# Side-chain replacements in a nanobody modelled against a RelE/ParE family toxin

The target was a RelE/ParE family toxin from a type II toxin-antitoxin system of Sulfurimonas, possibly just one domain of the protein. The nanobody was modelled on a site made of several strands, the start of a helix and neighboring loops, with hydrophobic side chains in the middle and polar or charged ones around them.

Target sequence: MKIKVLFTSNAVHKLDKIADYIYEKTQSKKLTRNYLKKLREFLASTLQNFPKAGRPADEIYKNTRKLVYQSYSIIYSYDDEEDHIVYILTLYRENLP

Starting nanobody: QVQLVESGGGLVQAGGSLRLSCAASGFTSSNLIMHWYRQAPGKEREWVAAINTGTGITHYADSVKGRFTISRDNAKNTVYLQMNSLKPEDTAVYYCNVVEFLSPTRRKRYWGQGTQVTVSA

Predicted complex (target, then binder):
């Protein structure tokens, strides 16, 4: 049974903010798109195969897990009772206030 | 109060088409992910498709890609499943499922009653 990795509206908004930051840094649409593509691919492949790969993150949000990709933290939930669905809830860059 | 009403099921011959509807009301958040699931007799419930009603982003099970299209009409708070090129193995009760995200720590799940789809050879 295949795990589905779905992004909430908040997560998509956060990905847009990440894209803005990468573009500001690189001034390249191509590099920005490629970075976001790799981030999405990392999340999909990792969590489709290993939905519990992230550490428990109840101290941040109850019943969530945290996975790290480079400097970004990804907060997600996985509940076996939800028919094997992972919800990506938010993303943020480490060391931001 | 939250209500989910599926409709559009019926009997159709193989190769035919049906459009399922899931009318949703009573939600306090616009941050919804709406799913279609199906369950054939004696089989486990199978995920079919999902749509994020805020962003319009869609996802499909491999078994239905290219044949089924999930879509939304936010003005009517309704999600549709257009099912084309139907096969006998698509025969099942189809369920609408909505997940309402109220915050990162609060979400609610709702199930419809189901609508029967029968595809004859």
């Amino acid at each position: 049974m295949k795990i589905k990795v779905l992004f909430t509206s908040n997560a998509v908004h956060k990905l847009d903010k990440i894209a803005d930051y990468i573009y500001e840094k690189t001034q390249s649409k191509k590099l920005t798109r490629n970075y976001l593509k790799k981030l999405r691919e990392f999340l999909a492949s990792t969590l489709q195969n290993f939905p519990k790969a992230g550490r428990p993150a109840d101290e941040i949000y109850k019943n969530t897990r945290k996975l790290v990709y480079q400097s970004y933290s990804i907060i997600y939930s996985y509940d076996d009772e939800e028919d094997h669905i992972v919800y990506i809830l938010t993303l943020y860059r480490e060391n931001l206030p | 109060q939250v209500q989910l009403v599926e409709s559009g099921g019926g009997l159709v011959q193989a190769g035919g088409s049906l459009r399922l509807s899931c009318a949703a009301s009573g939600f306090t958040s616009s941050n919804l992910i709406m799913h279609w699931y199906r369950q054939a007799p004696g089989k486990e419930r199978e995920w079919v498709a999902a749509i994020n009603t805020g962003t319009g982003i869609t996802h499909y099970a491999d078994s239905v890609k290219g044949r089924f299209t999930i879509s939304r009409d936010n003005a009517k708070n309704t999600v549709y499943l257009q099912m084309n090129s139907l096969k006998p193995e698509d025969t099942a009760v189809y369920y609408c499922n909505v997940v309402e995200f109220l915050s990162p720590t609060r979400r609610k799940r709702y199930w419809g009653q189901g609508t029967q789809v029968t595809v004859s050879a």

All structures and binding effects here were predicted by computer, and none was measured. Numbering runs sequentially along each chain and follows no antibody scheme. Each design was built on, and compared with, the best one so far, called the reference.

## 1. N52I

The binder's Asn52, in CDR2, formed hydrogen bonds with the target's Ser9 and the backbone of Phe7. Replacing it with isoleucine was expected to reduce affinity, so the starting design remained the reference. Ile52 only rested against Ser9, and the binder's Ile33 lost contact with target Leu6. A hydrocarbon side chain probably left the backbone at Phe7 without a polar partner.

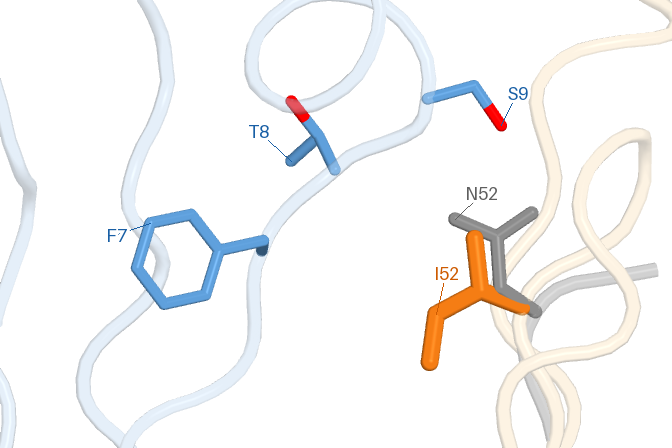
N52I beside target Phe7, Thr8 and Ser9, with the old side chain in gray, the new one in orange and target residues in blue, as in all close-ups. Dashes in these pictures mark polar contacts in a single prediction; only those that persist from model to model count as bonds in the text.

## 2. N31T

In CDR1, Asn31 was hydrogen-bonded to the target's Ser9. Threonine here was expected to leave affinity about the same and was not adopted. Thr31 lay against Ser9 without the bond, and the binder's Ile33 again lost target Leu6. Apparently neither interaction was essential.

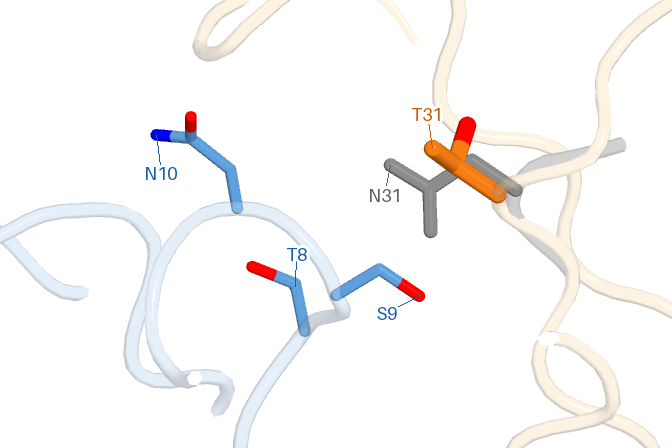
N31T with target Thr8, Ser9 and Asn10.

## 3. T55V

Thr55 of CDR2 leaned on Val12 in the target's helix. No real change in affinity was expected from valine, and the reference stood. Val55 made the same contact. The two side chains have nearly the same shape, which suggested that the hydroxyl mattered little.

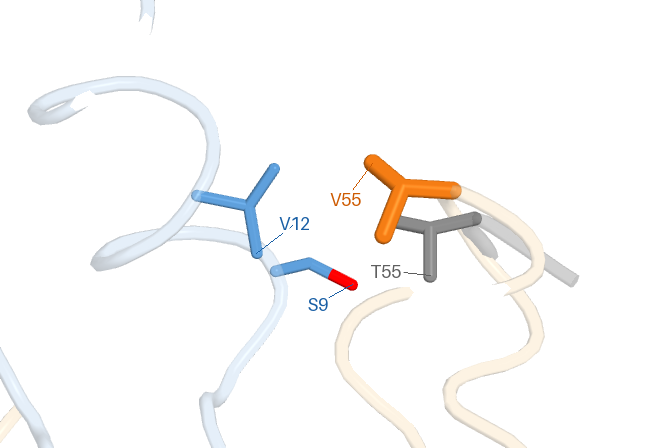
T55V near target Ser9 and Val12.

## 4. R109K

Arg109, in CDR3, formed salt bridges with the target's Asp79 and Glu82. With lysine, expected affinity was essentially unchanged, so arginine stayed. Lys109 paired with Asp80 and Asp83 instead, while the binder's Ile33 slipped off target Leu6. This acidic loop seemed to offer alternative partners to either positive side chain.

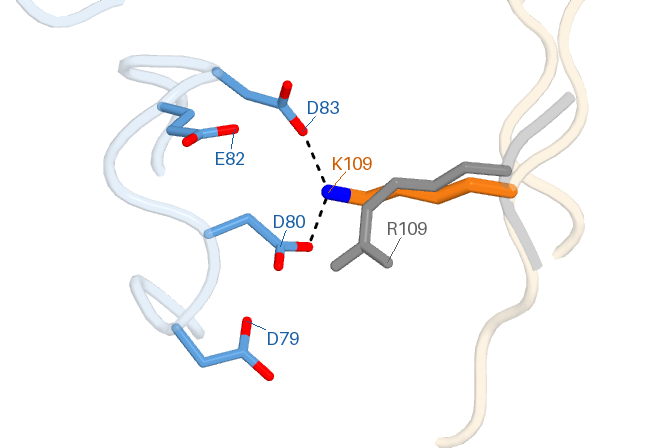
R109K with target Asp79, Asp80, Glu82 and Asp83.

## 5. N31S

This design swapped Asn31, the CDR1 hydrogen-bond partner of target Ser9, for serine. It was expected to enhance affinity and became the reference. Ser31 only grazed Ser9, so the contacts did not explain the gain.

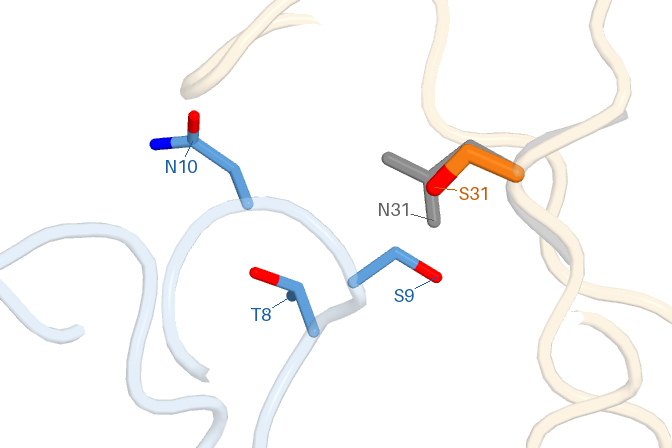
N31S beside target Thr8, Ser9 and Asn10.

## 6. I33V

Ile33 of CDR1 sat against the target's Tyr87. Shortening it to valine was expected to reduce affinity sharply, and the replacement was dropped. The complex could no longer be modelled reliably, leaving no new contacts to inspect. Valine is just one carbon smaller, so the fit against Tyr87 may have depended on isoleucine's full reach.

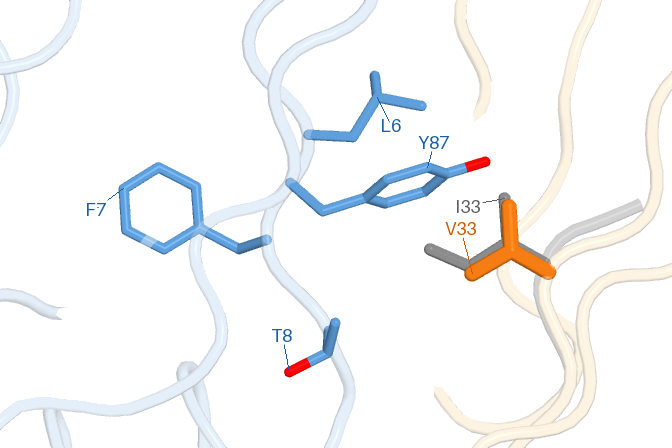
I33V with target Leu6, Phe7, Thr8 and Tyr87.

## 7. F101D

The ring of Phe101, in CDR3, lay across the target's Thr8, Tyr87 and Leu89. Aspartate was expected to cause a large reduction in affinity, so phenylalanine stayed. No dependable binding arrangement emerged. Losing the ring probably left this largely hydrophobic patch uncovered, and a carboxylate would be costly to bury there.

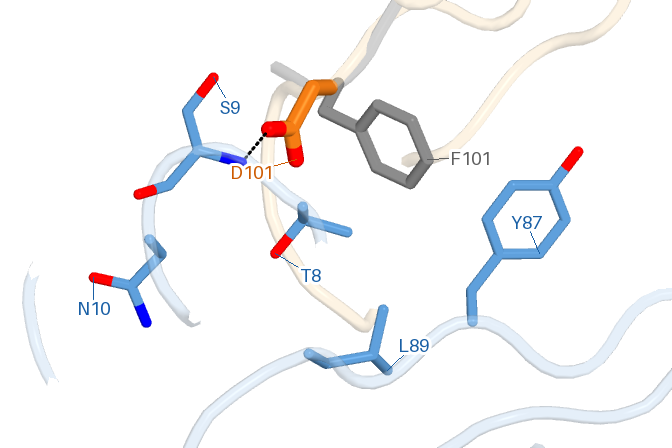
F101D among target Thr8, Ser9, Asn10, Tyr87 and Leu89.

## 8. F101S

Next, serine took the place of the binder's Phe101 over target Thr8, Tyr87 and Leu89. Expected affinity fell steeply, and the reference was kept. The binder's placement was again uncertain. Since serine is neutral, aspartate's charge was unlikely to be the whole explanation, and the missing ring was the common factor.

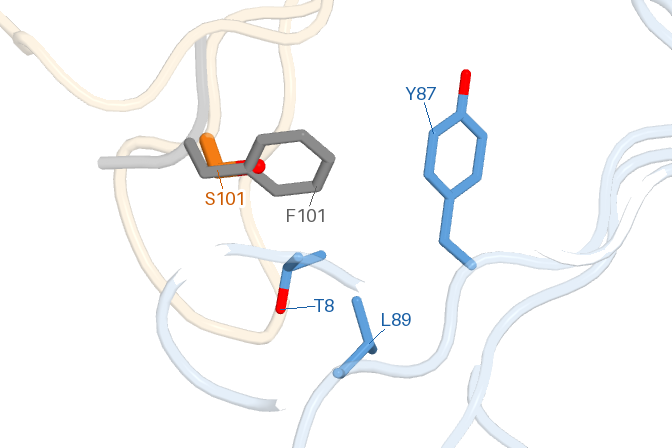
F101S with target Thr8, Tyr87 and Leu89.

## 9. P104I

In the reference, Pro104 of CDR3 made only glancing contact with the target's Asn10 and Leu89. Isoleucine was expected to enhance affinity greatly, and this design became the reference, carrying N31S/P104I. Ile104 settled against Tyr61, Leu89 and Thr90. It probably covered nonpolar surface that the compact proline could not, extending the patch around Phe101. Freeing the loop from proline's backbone constraint may also have helped.

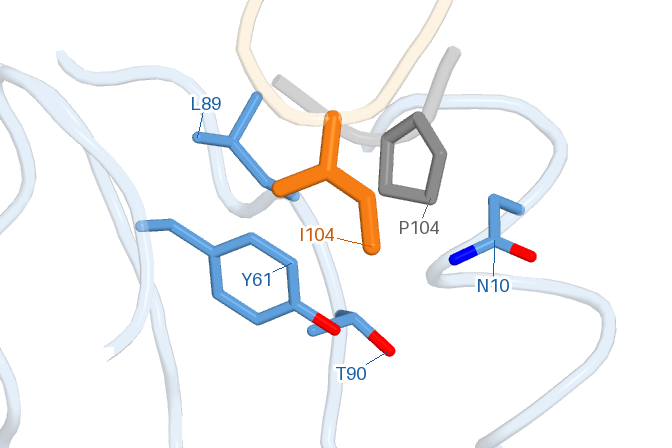
P104I with target Asn10, Tyr61, Leu89 and Thr90.

## 10. T55V

Thr55 still rested on the target's Val12, and valine was tried on the new reference. Affinity was expected to stay about level, so threonine remained. Val55 kept the Val12 contact, again suggesting that either of these small branched residues would serve.

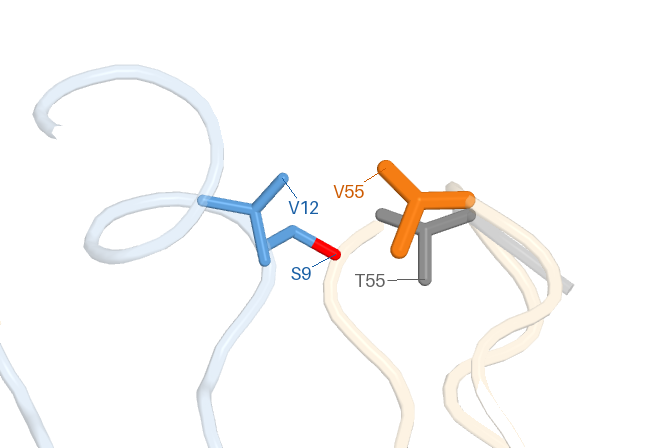
T55V beside target Ser9 and Val12.

## 11. N52E

Glutamate replaced the binder's Asn52, which was hydrogen-bonded to target Ser9 and the Phe7 backbone. This was expected to make little difference to affinity and was not carried forward. Glu52 lost the Ser9 bond but kept the one to the Phe7 backbone, and it lay along Leu6 and Phe7. Set beside N52I, this suggested that the backbone bond was the one worth preserving.

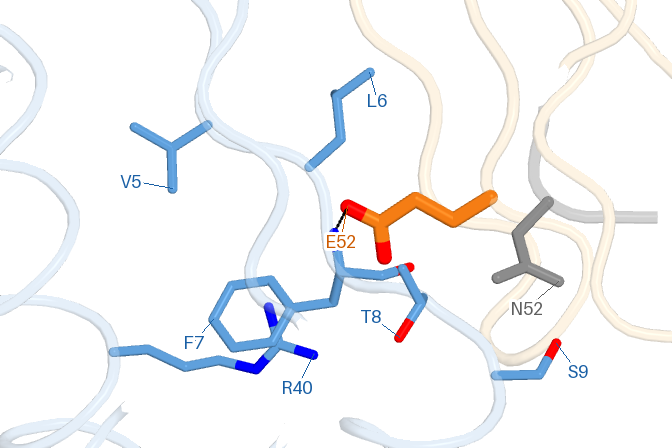
N52E with target Val5, Leu6, Phe7, Thr8, Ser9 and Arg40.

## 12. S31T

The binder's Ser31, which just brushed target Ser9, became threonine. A reduction in affinity was expected, and serine stayed. Thr31 sat more fully against Ser9 and the binder's Thr105 gained target Leu89, but Ile33 lost target Leu6 and Phe101 lost Leu89. The branched side chain may have nudged the binder out of position. The ranking agreed with the earlier designs, where threonine matched asparagine and serine beat it.

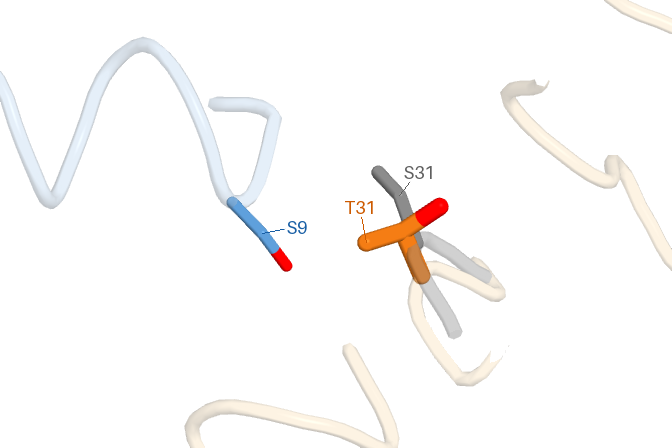
S31T next to target Ser9.

## 13. R107S

Arg107 of CDR3 had a hydrogen bond to the target's Ser77, a salt bridge to Glu82 and contact with Tyr87. Serine was expected to reduce affinity, leaving the reference unchanged. Ser107 made no lasting contact with the target, although the binder's Thr105 picked up Leu89. Serine was presumably too short to reach arginine's partners.

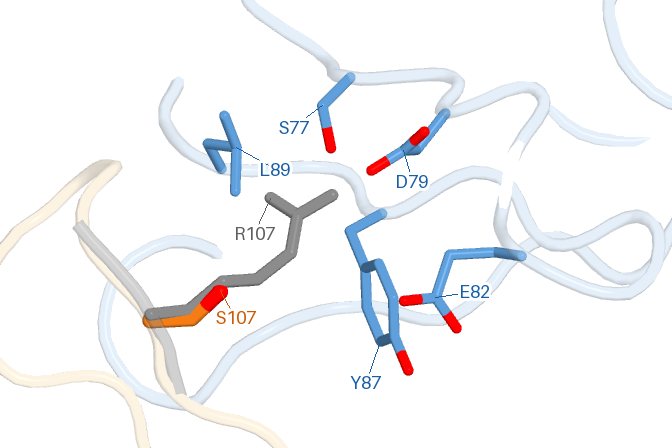
R107S with target Ser77, Asp79, Glu82, Tyr87 and Leu89.

## 14. F101K

Lysine was put in place of the binder's Phe101, whose ring covered target Thr8, Tyr87 and Leu89. The design was expected to reduce affinity severely and was set aside. It gave no trustworthy model of the complex. A long, flexible chain with a charged tip was apparently no substitute for a broad nonpolar ring.

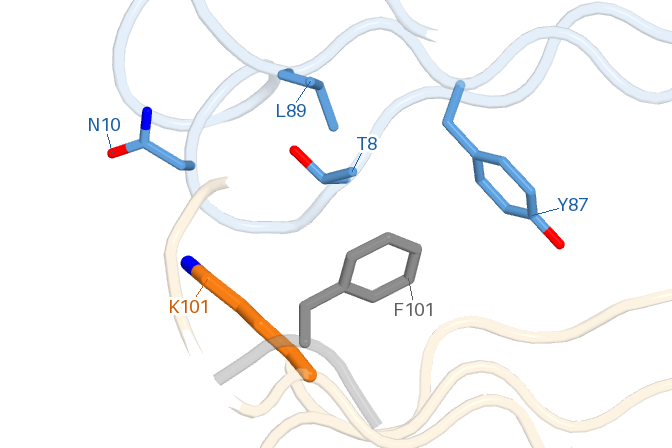
F101K with target Thr8, Asn10, Tyr87 and Leu89.

## 15. R107P

Proline replaced the binder's Arg107, the partner of target Ser77, Glu82 and Tyr87. Here the expected loss of affinity was large, and arginine was retained. Pro107 scarcely reached Ser77. Like serine, it gave up arginine's interactions, and its rigid backbone may also have distorted CDR3, which could explain the heavier penalty.

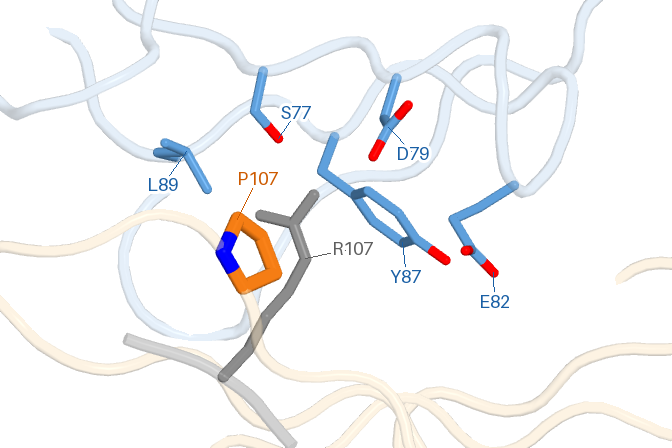
R107P with target Ser77, Asp79, Glu82, Tyr87 and Leu89.

## 16. F101V

This design put valine at Phe101, the binder's contact with target Thr8, Tyr87 and Leu89. Affinity was expected to drop greatly, so the reference held. Val101 had no consistent target contact. Elsewhere in the binder, Ile33 lost target Leu6 and Ile104 lost Thr90, while Ile57 gained Val12. Hydrophobicity alone was apparently insufficient, and all the replacements here pointed to a need for the ring's size and shape.

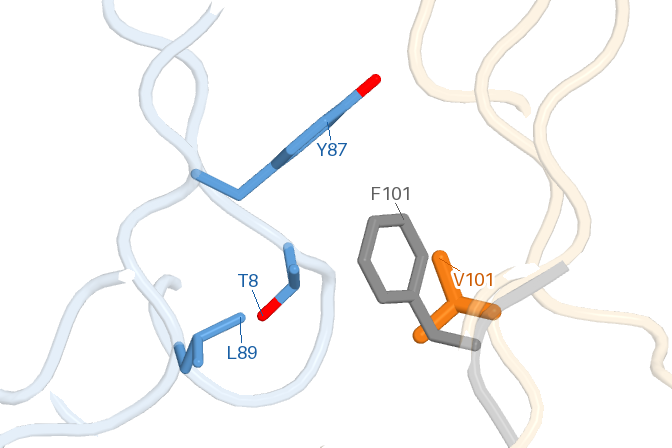
F101V with target Thr8, Tyr87 and Leu89.

## 17. A50F/G54L/V99T/T105M

In CDR2, Ala50 and Gly54 lightly touched the target's Leu6 and Ser9, respectively. In CDR3, Val99 skimmed Tyr87 and Thr105 rested on Tyr61. Together, the four replacements were expected to reduce affinity drastically, and none was kept. The binder could not be placed with confidence. Three of them added bulk, so crowding was plausible, but no single one could be blamed.

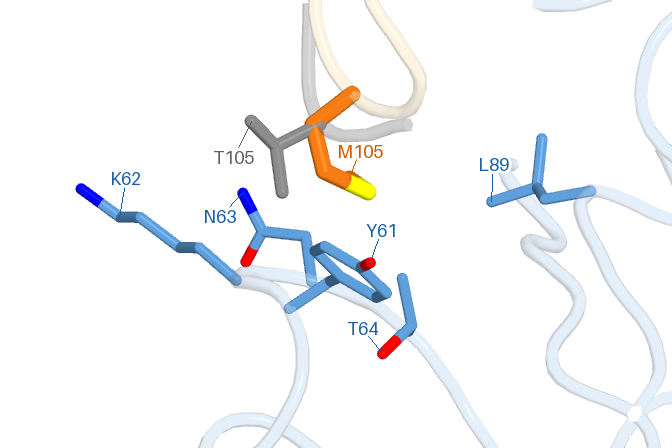
T105M, one of the replacements in this design, with target Tyr61, Lys62, Asn63, Thr64 and Leu89.

## 18. S31D/T53V/G54D/R109K

The binder's Ser31 and Gly54 each grazed target Ser9, and Thr53 had no regular contact. Arg109 was hydrogen-bonded to the backbone of target Glu81, lay against Glu82 and formed a salt bridge with Asp83. The combination was expected to enhance affinity and became the reference.

Asp31 nestled against Thr8 and Ser9, with hydrogen bonds to Ser9 and to the backbone of Ser9 and Asn10. Asp54 also lay against Ser9 and bonded to it and to His13. Val53 stayed clear of the target, and Lys109 kept only the Asp83 salt bridge. The start of a helix exposes backbone NH groups that suit a short carboxylate, so the aspartates were a plausible source of the gain. Neither was tested alone, however, and the credit belonged to the set.

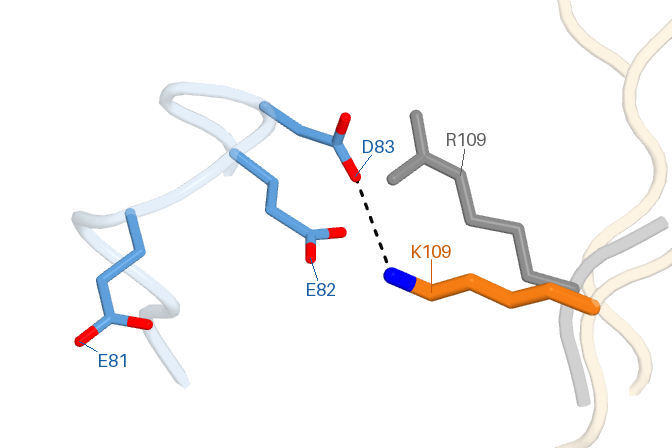
R109K, one of the replacements in this design, with target Glu81, Glu82 and Asp83.

## 19. D31E/D54E/H59R/K109Y

The binder's Asp31 engaged target Thr8, Ser9 and Asn10, and Asp54 bonded to Ser9 and His13. His59 of CDR2 rested on Leu6, and Lys109 paired with Asp83. Replacing all four was expected to reduce affinity, so the reference was unchanged.

Glu31 kept the backbone bonds but lost Thr8 and the other bond to Ser9, while Glu54 kept Ser9 but lost His13. Arg59 still touched Leu6, and Tyr109 found no stable partner. The binder's Thr55 gained target Ser9, and Ile33 lost Leu6. The longer acids may have fitted less well and the lost salt bridge may have hurt, but these effects could not be separated.

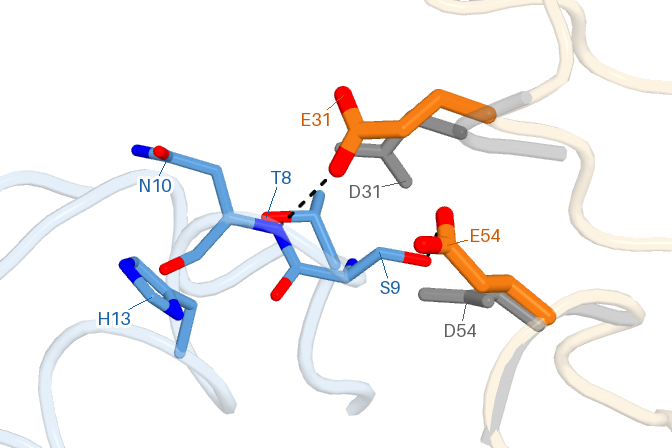
D31E and D54E with target Thr8, Ser9, Asn10 and His13.

## The best design and what this target wants

Design 18 was the best overall, differing from the start by N31D/T53V/G54D/P104I/R109K. Its interface was modelled with confidence, and it was expected to enhance affinity greatly over the starting nanobody.

Final sequence: QVQLVESGGGLVQAGGSLRLSCAASGFTSSDLIMHWYRQAPGKEREWVAAINVDTGITHYADSVKGRFTISRDNAKNTVYLQMNSLKPEDTAVYYCNVVEFLSITRRKKYWGQGTQVTVSA

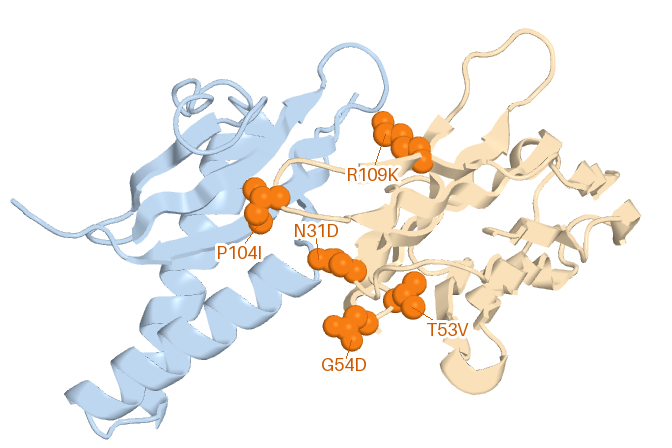
The whole final complex, with the target in pale blue, the binder in pale orange and side chains that differ from the start as orange spheres.

The predictions favored a well-filled hydrophobic center. The binder's Phe101 covered target Thr8, Tyr87 and Leu89, Ile33 met Leu6 and Tyr87, and Ile104 reached Tyr61, Leu89 and Thr90. The binder's His35 also hydrogen-bonded to Tyr87, though it was never varied.

Around the start of the target's helix, they favored hydrogen-bonding side chains: asparagine or glutamate at binder position 52 for the Phe7 backbone and, as part of a combined change, aspartates at 31 and 54. Position 55 accepted threonine or valine against Val12. On the other side, they favored the long Arg107 reaching target Ser77, while arginine and lysine served equally at 109 beside the acidic loop.

They argued against shortening Ile33, removing the ring at 101, putting isoleucine at 52 and putting serine or proline at 107. Threonine at 31 fared worse than serine. Added bulk at 50, 54 and 105, longer acids at 31 and 54, and an uncharged residue at 109 appeared only in unfavorable combinations, so the predictions suggested caution with them without singling any one out.